Biochemist: The target is a hydrogenase maturation protease from Chloroflexota.

Target sequence: MPTISPPILLIGIGNEYCSDDGAGLAVCRALKTKGFPGALVIECECDGTVLMEIWKNAKRVILIDAVSSGARPGAIYRFDVHKEHIPLSFSFQSTHAFGVAEAIGLARVLEQLPPYLIIYAIEGKNFSSGKGLSLEVEKAVQQIVELVMSEVQGAQIPAGATWPQ

Starting minibinder sequence: MKKYNREETFEILKEKLKEKGVKNVYINPLGFLVFIDKDGNERIHMLISDDMTEEEVIDDFKIFYKLYKSVIKRR

Computed backbone of the complex, before any changes:
């Protein structure tokens, strides 16, 4: 019987009615359109308590969220939450007092973080009311779709395989 | 207007960072610019894009260096 890794839970976070804050949701929608079988894809317009409930029993989680950090619009960062802390200069947009950063902070203290937790952060340009992504963020969404697909495919590679060059 | 591919951008960033005393940077197989700290850990995974203007490359340098200073300050 082949051993199958547990699926990655991919959570796109944001609010599509706040312009570039819809970036995480756009990644999810693109992955759903492609029929991406290596991950369970969830859109989350929710606070950190709902986020913690969504990932409660997940083994492998990827979060995608827009940030404001002072970088150029469309800049992309990847953080392994178990290997590093997210820089204090990163501001995740939230309509709730308890958001992504707070959920991660609490889960870390409670030892309830998923064993594998990655965050892809996209620098937004415009977070005002309105639907639609800036051109720079739309391009970044396409790049993250490719990165996530590659990461999930790499996680499916059998022991002893090497990363292609 | 001149556009830079990923490799050209990395070489520019590497040179500008070297001028500021930052030496342990590379691009990983996924295309992220990373800094290796004194303990051997990869820090500051920032994606290097293709098709970047000179202004965008300079902006990437400035933010990477700002993050780098934050990382070494915690020592």
């Amino acid at each position: 019987m082949p051993t199958i890794s547990p699926p990655i839970l991919l959570i796109g976070i944001g609010n599509e009615y706040c312009s570039d804050d819809g970036a995480g949701l756009a990644v999810c929608r693109a992955l759903k359109t492609k029929g991406f079988p290596g991950a369970l894809v969830i859109e989350c317009e929710c606070d950190g308590t709902v986020l913690m409930e969504i990932w409660k029993n997940a083994k492998r989680v990827i979060l995608i969220d827009a940030v404001s950090s002072g970088a150029r619009p469309g800049a992309i960062y990847r953080f392994d939450v178990h290997k590093e802390h997210i820089p204090l200069s990163f501001s995740f947009q939230s309509t709730h007092a308890f958001g992504v950063a707070e959920a991660i902070g609490l889960a870390r203290v409670l030892e309830q973080l998923p064993p594998y937790l990655i965050i892809y952060a996209i620098e937004g340009k415009n977070f005002s009311s309105g639907k639609g992504l800036s051109l720079e963020v739309e391009k970044a969404v396409q790049q993250i779709v490719e990165l996530v697909m590659s990461e999930v495919q790499g996680a499916q590679i059998p022991a002893g395989a090497t990363w292609p060059q | 207007m001149k556009k830079y591919n990923r490799e050209e951008t990395f070489e520019i960033l590497k040179e500008k960072l070297k001028e500021k005393g930052v030496k342990n940077v590379y691009i990983n197989p996924l295309g992220f610019l990373v800094f290796i700290d004194k303990d051997g850990n990869e820090r500051i995974h920032m994606l290097i894009s293709d098709d970047m203007t000179e202004e965008e490359v300079i902006d990437d340098f400035k933010i990477f260096y700002k993050l780098y200073k934050s990382v070494i300050k915690r020592r």

Structural biologist: All structures and binding outcomes here are computed, not measured.

Biochemist: What happens with the binder substitutions P29->E and M46->L?

Structural biologist: Both sit in loops, where P29 grazes the target's W163 and M46 rests against its Y77. The variant ranks far better than the start and becomes the template, the design we build on. L46 keeps the Y77 contact, E29 only brushes target I157, and binder R43 gains a salt bridge to target E84. Leucine, less flexible than methionine, may settle more readily against the aromatic ring, but neither substitution can be credited alone.

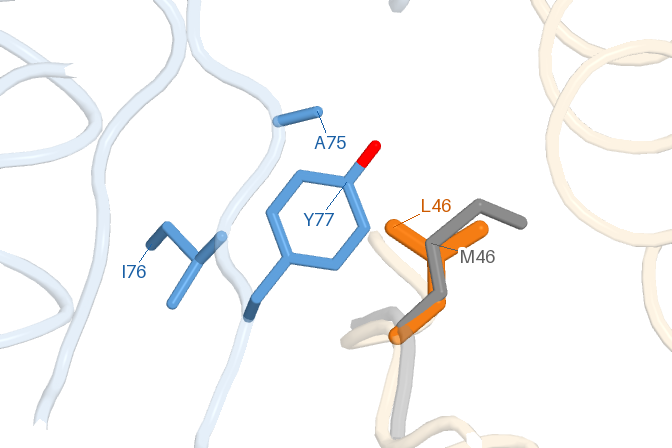
M46->L beside target A75, I76 and Y77, with the old side chain gray, the new one orange and target residues blue. The close-ups each come from a single predicted structure, whose polar contacts are dashed; the description keeps to bonds found in a majority of the models.

Biochemist: How about F10->L with H45->P?

Structural biologist: F10, in the first helix, has no lasting contact with the target. The loop residue H45 lies against target R78, and their backbones share a hydrogen bond. This pair ranks worse than the template. P45 keeps both interactions and L10 stays off the interface, but binder M52 loses contact with target R72. Proline may strain the loop, or the smaller leucine may loosen the binder's own fold.

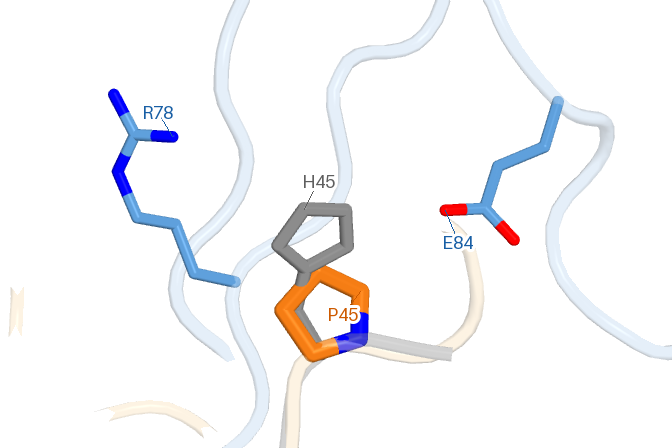
H45->P with target R78 and E84.

Biochemist: And H45->W on its own?

Structural biologist: Trading the histidine beside target R78 for a larger ring gives a poorer predicted binder. W45 preserves the backbone bond and the packing there. Elsewhere, binder L30 replaces L47 against target L147, and binder I63 meets target Y77. The extra bulk may nudge the neighboring contacts into a less favorable arrangement.

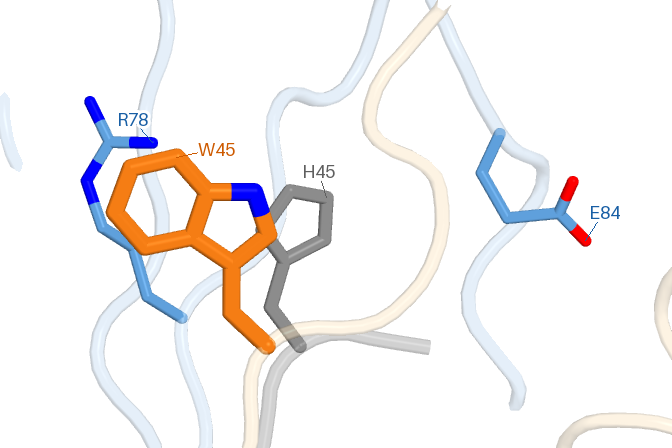
H45->W near target R78 and E84.

Biochemist: What does I44->P do, one position earlier?

Structural biologist: I44 is a loop residue that only skims target E84. The variant ranks worse. Proline skims E84 too, and binder I63 picks up target Y77, but the salt bridge from binder R43 to E84 disappears. Proline restricts the backbone and removes an amide hydrogen, so it may distort this stretch even where the side chain touches little.

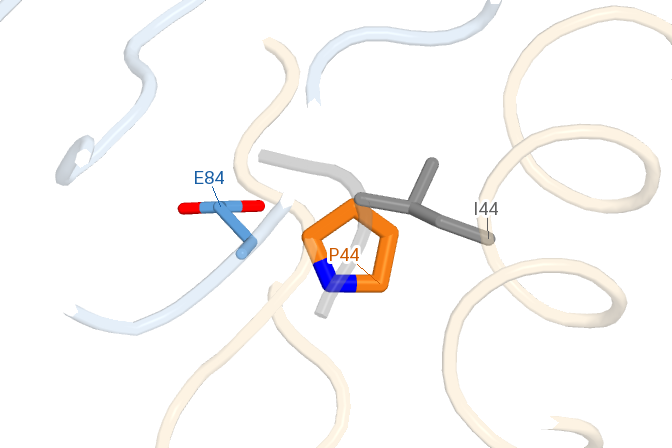
I44->P next to target E84.

Biochemist: Suppose M52->W is combined with L67->V?

Structural biologist: M52, in a loop, leans on target R72, while L67, in the second helix, nestles among target Y77, P87 and F90. The result is a far poorer predicted binder. It cannot be placed reliably on the target, so its new contacts are unknown. Tryptophan might crowd its surroundings, and valine might fall short of the hydrophobic patch, but both ideas are conjecture.

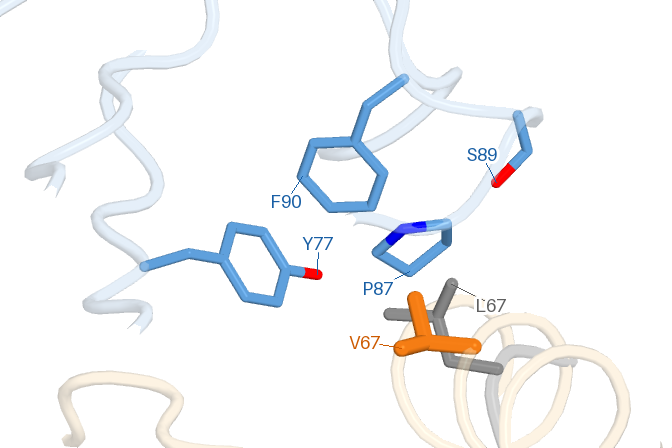
L67->V with target Y77, P87, S89 and F90.

Biochemist: Where does L30->E with H45->T land?

Structural biologist: In the template, both loop residues lie against target R78. Replacing them ranks far worse. T45 holds the backbone bond but no longer packs against the arginine. E30 sits on target L147, which binder L47 lets go of, while binder S49 gains a hydrogen bond to target R72. Uncovering R78 and putting a carboxylate against a leucine could each be costly.

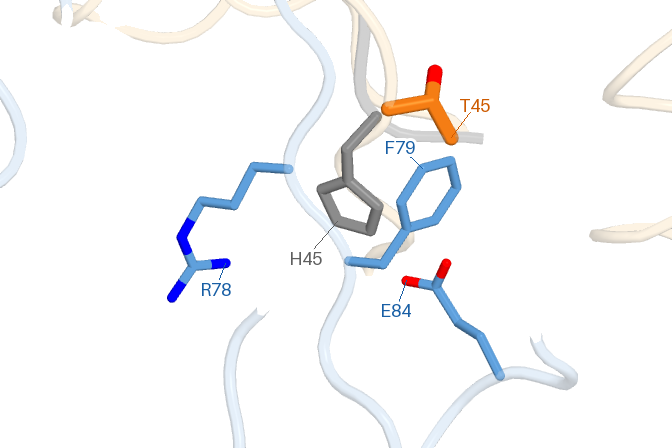
H45->T beside target R78, F79 and E84.

Biochemist: What about I63->R and L67->F in the second helix?

Structural biologist: I63 touches target A71, and L67 occupies the patch formed by target Y77, P87 and F90. This variant ranks far worse. R63 hydrogen-bonds to target S69 and G70, but F67 leaves the patch for target E84, and binder H45 shifts its packing from target R78 to Y77. New polar bonds, which must compete with water, probably cannot repay the lost hydrophobic fit.

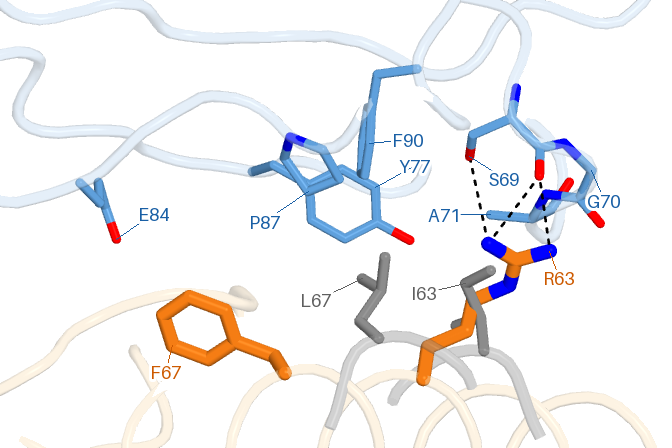
I63->R and L67->F among target S69, G70, A71, Y77, E84, P87 and F90.

Biochemist: How do E7->F and E56->L fare?

Structural biologist: E7, in the first helix, makes no consistent target contact, and E56, in the second, rests on target R72. The variant ranks about the same, so the template stays. F7 reaches target W163 and P164, L56 still meets R72, and binder S49 hydrogen-bonds to that arginine. The added contacts may be worth little, or may be offset by removing a negative charge near R72.

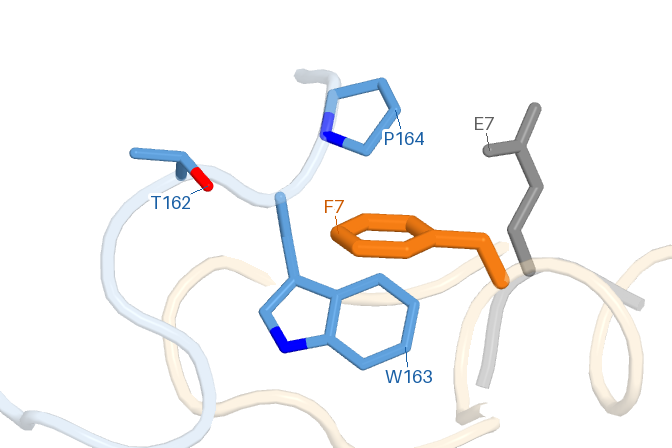
E7->F with target T162, W163 and P164.

Biochemist: And R6->Q together with I63->A?

Structural biologist: R6, in the first helix, contacts target W163, and I63 contacts target A71. Predicted binding is essentially unchanged, and neither substitution is kept. Q6 gives up W163, A63 still reaches A71, and binder K66 gains a hydrogen bond to the backbone of target S69. This suggests that neither the W163 contact nor a large side chain at binder position 63 is essential, though the new bond may compensate.

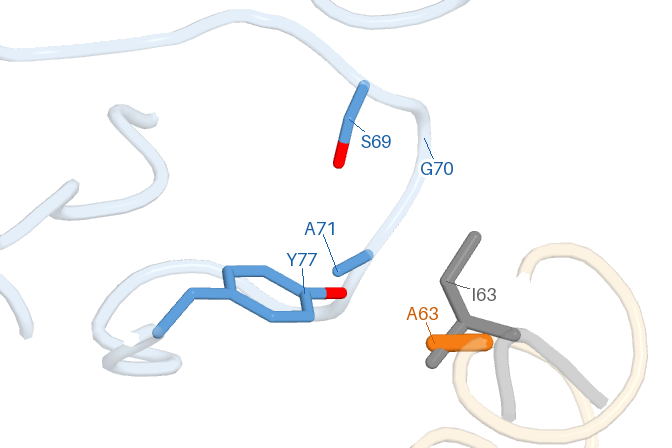
I63->A near target S69, G70, A71 and Y77.

Biochemist: What follows from L47->G?

Structural biologist: This loop leucine covers target I76 and L147 and shares a backbone hydrogen bond with I76. With glycine, the design ranks worse. The bond survives, and the backbone adds another to target R72, but the hydrophobic packing is gone. The site seems to need a side chain over those nonpolar residues, and glycine may also make the loop too mobile.

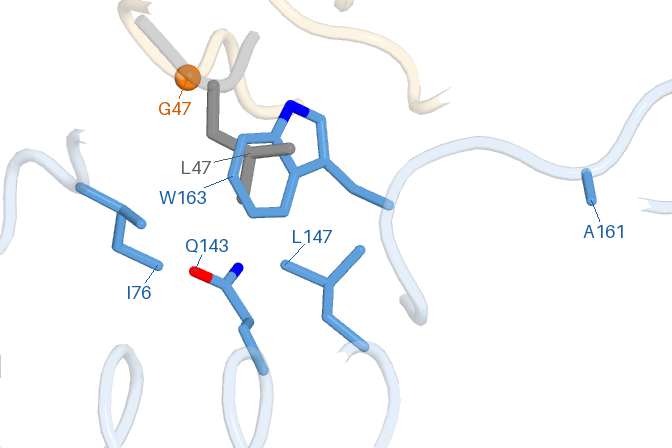
L47->G with target I76, Q143, L147, A161 and W163.

Biochemist: What about R43->H with L47->Y?

Structural biologist: R43, on the third strand, forms the salt bridge to target E84, and L47 covers target I76 and L147. This is a better predicted binder, and it becomes the template. Y47 retains the leucine's interactions and adds both packing and a hydrogen bond with target Q143, whereas H43 hardly reaches E84. Tyrosine plausibly suits a nonpolar surface with a polar rim, although its effect cannot be separated from that of H43.

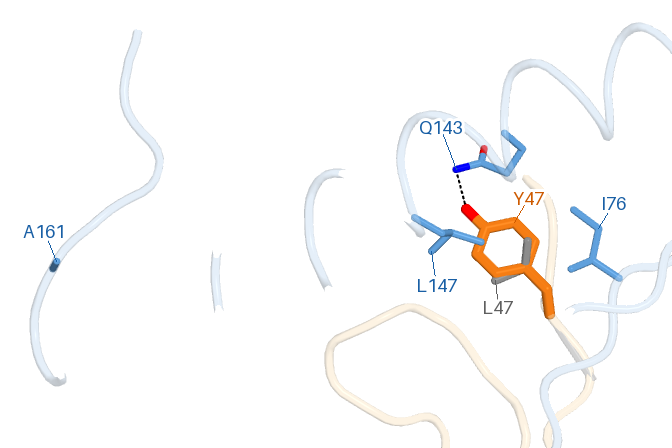
L47->Y with target I76, Q143, L147 and A161.

Biochemist: How does H45->W behave in this template?

Structural biologist: H45 still has its packing and backbone bond with target R78, and tryptophan again ranks worse. The bond remains, but the side chain now lies on target F79, and both W45 and binder H43 hydrogen-bond to target E84. The binder shifts position, and its F32 loses target I76. Accommodating the large ring appears to cost more than the new contacts return.

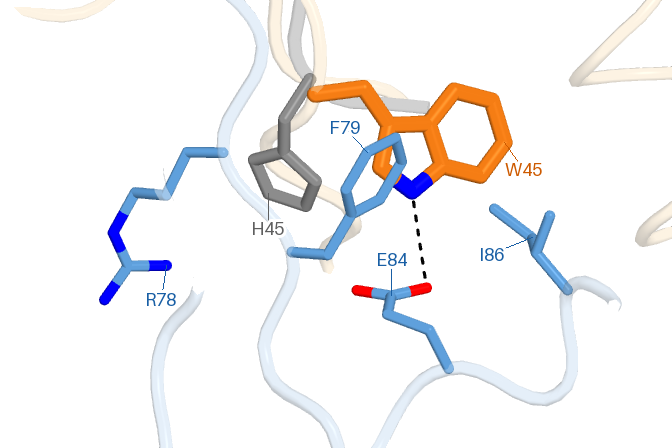
H45->W among target R78, F79, E84 and I86.

Biochemist: And L67->V by itself?

Structural biologist: L67 spans target Y77, P87 and F90. Shortening it makes a poorer predicted binder. V67 touches P87 and F90 but misses Y77, so leucine's reach probably matters, and valine is also less comfortable in a helix. The drop is smaller than when M52->W accompanies it, which hints that the tryptophan adds harm, though the templates differ.

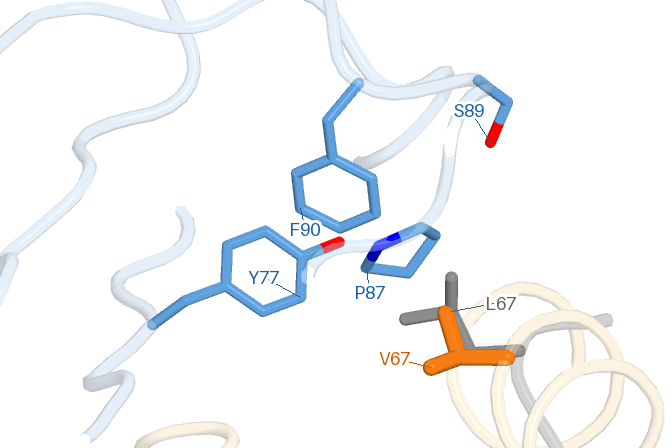
L67->V beside target Y77, P87, S89 and F90.

Biochemist: What is the effect of S49->P?

Structural biologist: In the template, this loop serine makes only glancing contact with target R72. The variant ranks better and takes over as the template. P49 is just as marginal against R72, but binder D51 gains a salt bridge to target K139, while binder F32 slips off target I76. Proline may hold the loop in a shape that presents the aspartate to the lysine, an indirect benefit.

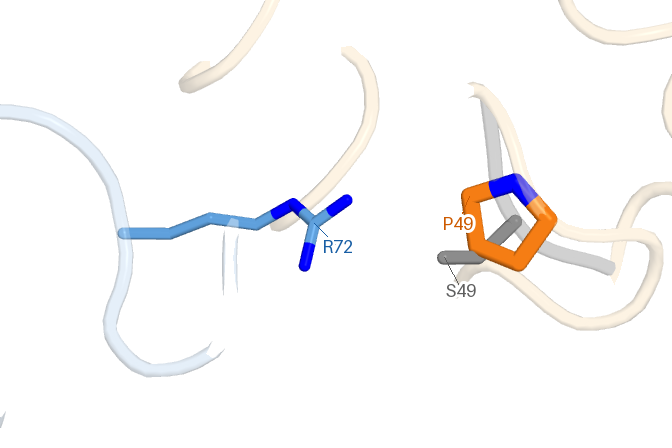
S49->P next to target R72.

Biochemist: How about H45->L with I63->G?

Structural biologist: H45 rests on target R78, and I63 now lies against target G70 and A71. Together the substitutions rank far worse. L45 keeps only the backbone bond, G63 merely grazes target Y77, and binder Y47 loses its hydrogen bond to target Q143. New contacts from binder D59 and K66 to target R72 and S69, respectively, do not make up the difference. Beyond the lost packing, glycine may destabilize the second helix.

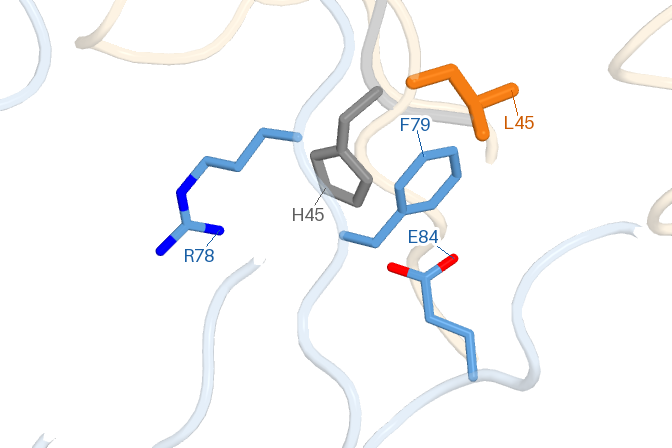
H45->L with target R78, F79 and E84.

Biochemist: What happens with a charge there, H45->E?

Structural biologist: The histidine being replaced sits against the target's positively charged R78. Glutamate yields a poorer predicted binder. It keeps the backbone bond and packing and adds a salt bridge to R78, but it also comes close to the target's negatively charged E84. That repulsion, along with the cost of stripping water from a carboxylate, may outweigh the attraction.

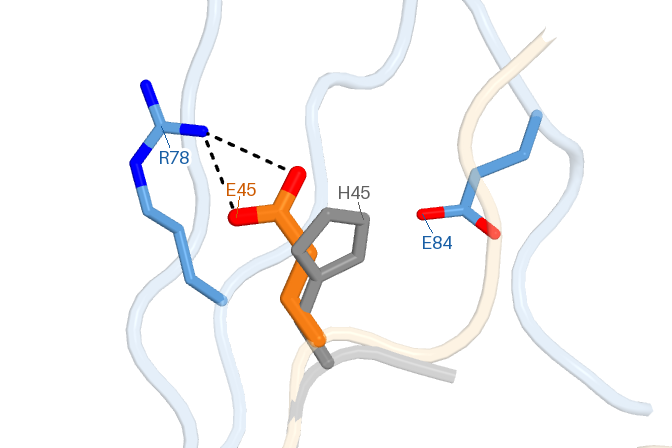
H45->E near target R78 and E84.

Biochemist: And H45->L paired with I63->S?

Structural biologist: Again the starting contacts are H45 on target R78 and I63 on target G70 and A71. The variant ranks worse. L45 keeps the backbone bond but turns to target F79 and E84, binder I44 moves against R78, and S63 only brushes target A71 and Y77. The penalty is milder than with glycine at position 63, perhaps because serine leaves the helix less floppy.

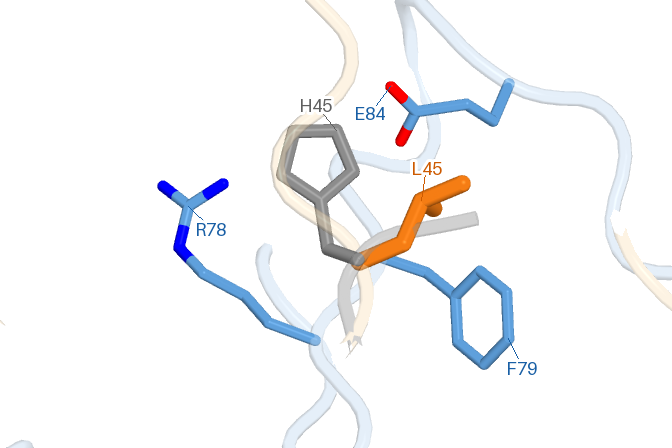
H45->L beside target R78, F79 and E84.

Biochemist: Which design comes out best overall?

Structural biologist: The template carrying P29->E, R43->H, M46->L, L47->Y and S49->P. It ranks far better than the start, and its interface is predicted with confidence.

Final sequence: MKKYNREETFEILKEKLKEKGVKNVYINELGFLVFIDKDGNEHIHLYIPDDMTEEEVIDDFKIFYKLYKSVIKRR

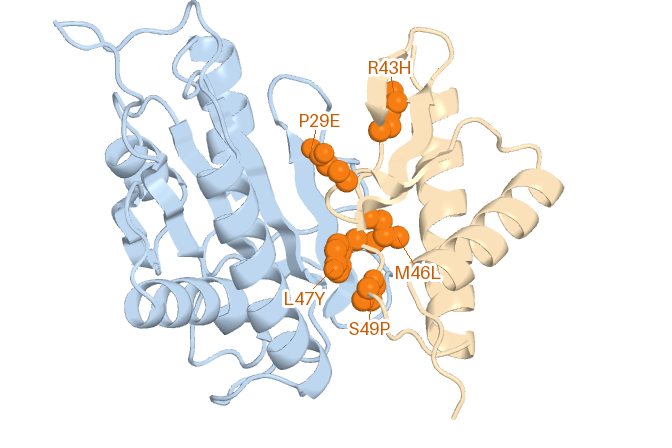
The final complex, with the target pale blue, the binder pale orange and the side chains that differ from the start as orange spheres.

Biochemist: So what does this target want from a binder?

Structural biologist: The predictions favor a loop running along the target's strand, with backbone hydrogen bonds from binder positions 45 and 47 to target R78 and I76. Those bonds persist in many poorer variants, so the side chains appear to matter too. Histidine is preferred at 45, where bulky tryptophan and acidic glutamate each rank worse. The top design has leucine at 46 against target Y77, and tyrosine at 47 covering target I76 and L147 while bonding to Q143. Binder F32 adds aromatic packing on target R78 and L147.

Around that core, the predictions favor proline at binder position 49, with D51 paired to target K139, and leucine at 67 to span target Y77, P87 and F90. Binder M52, E56 and D60 surround target R72, with D60 supplying a salt bridge. Binder position 63 seems to suit a nonpolar residue, isoleucine or alanine, although that evidence comes only from paired substitutions.

They argue against proline at binder position 44, glycine at 47 and valine at 67, and generally against giving up close packing for extra hydrogen bonds.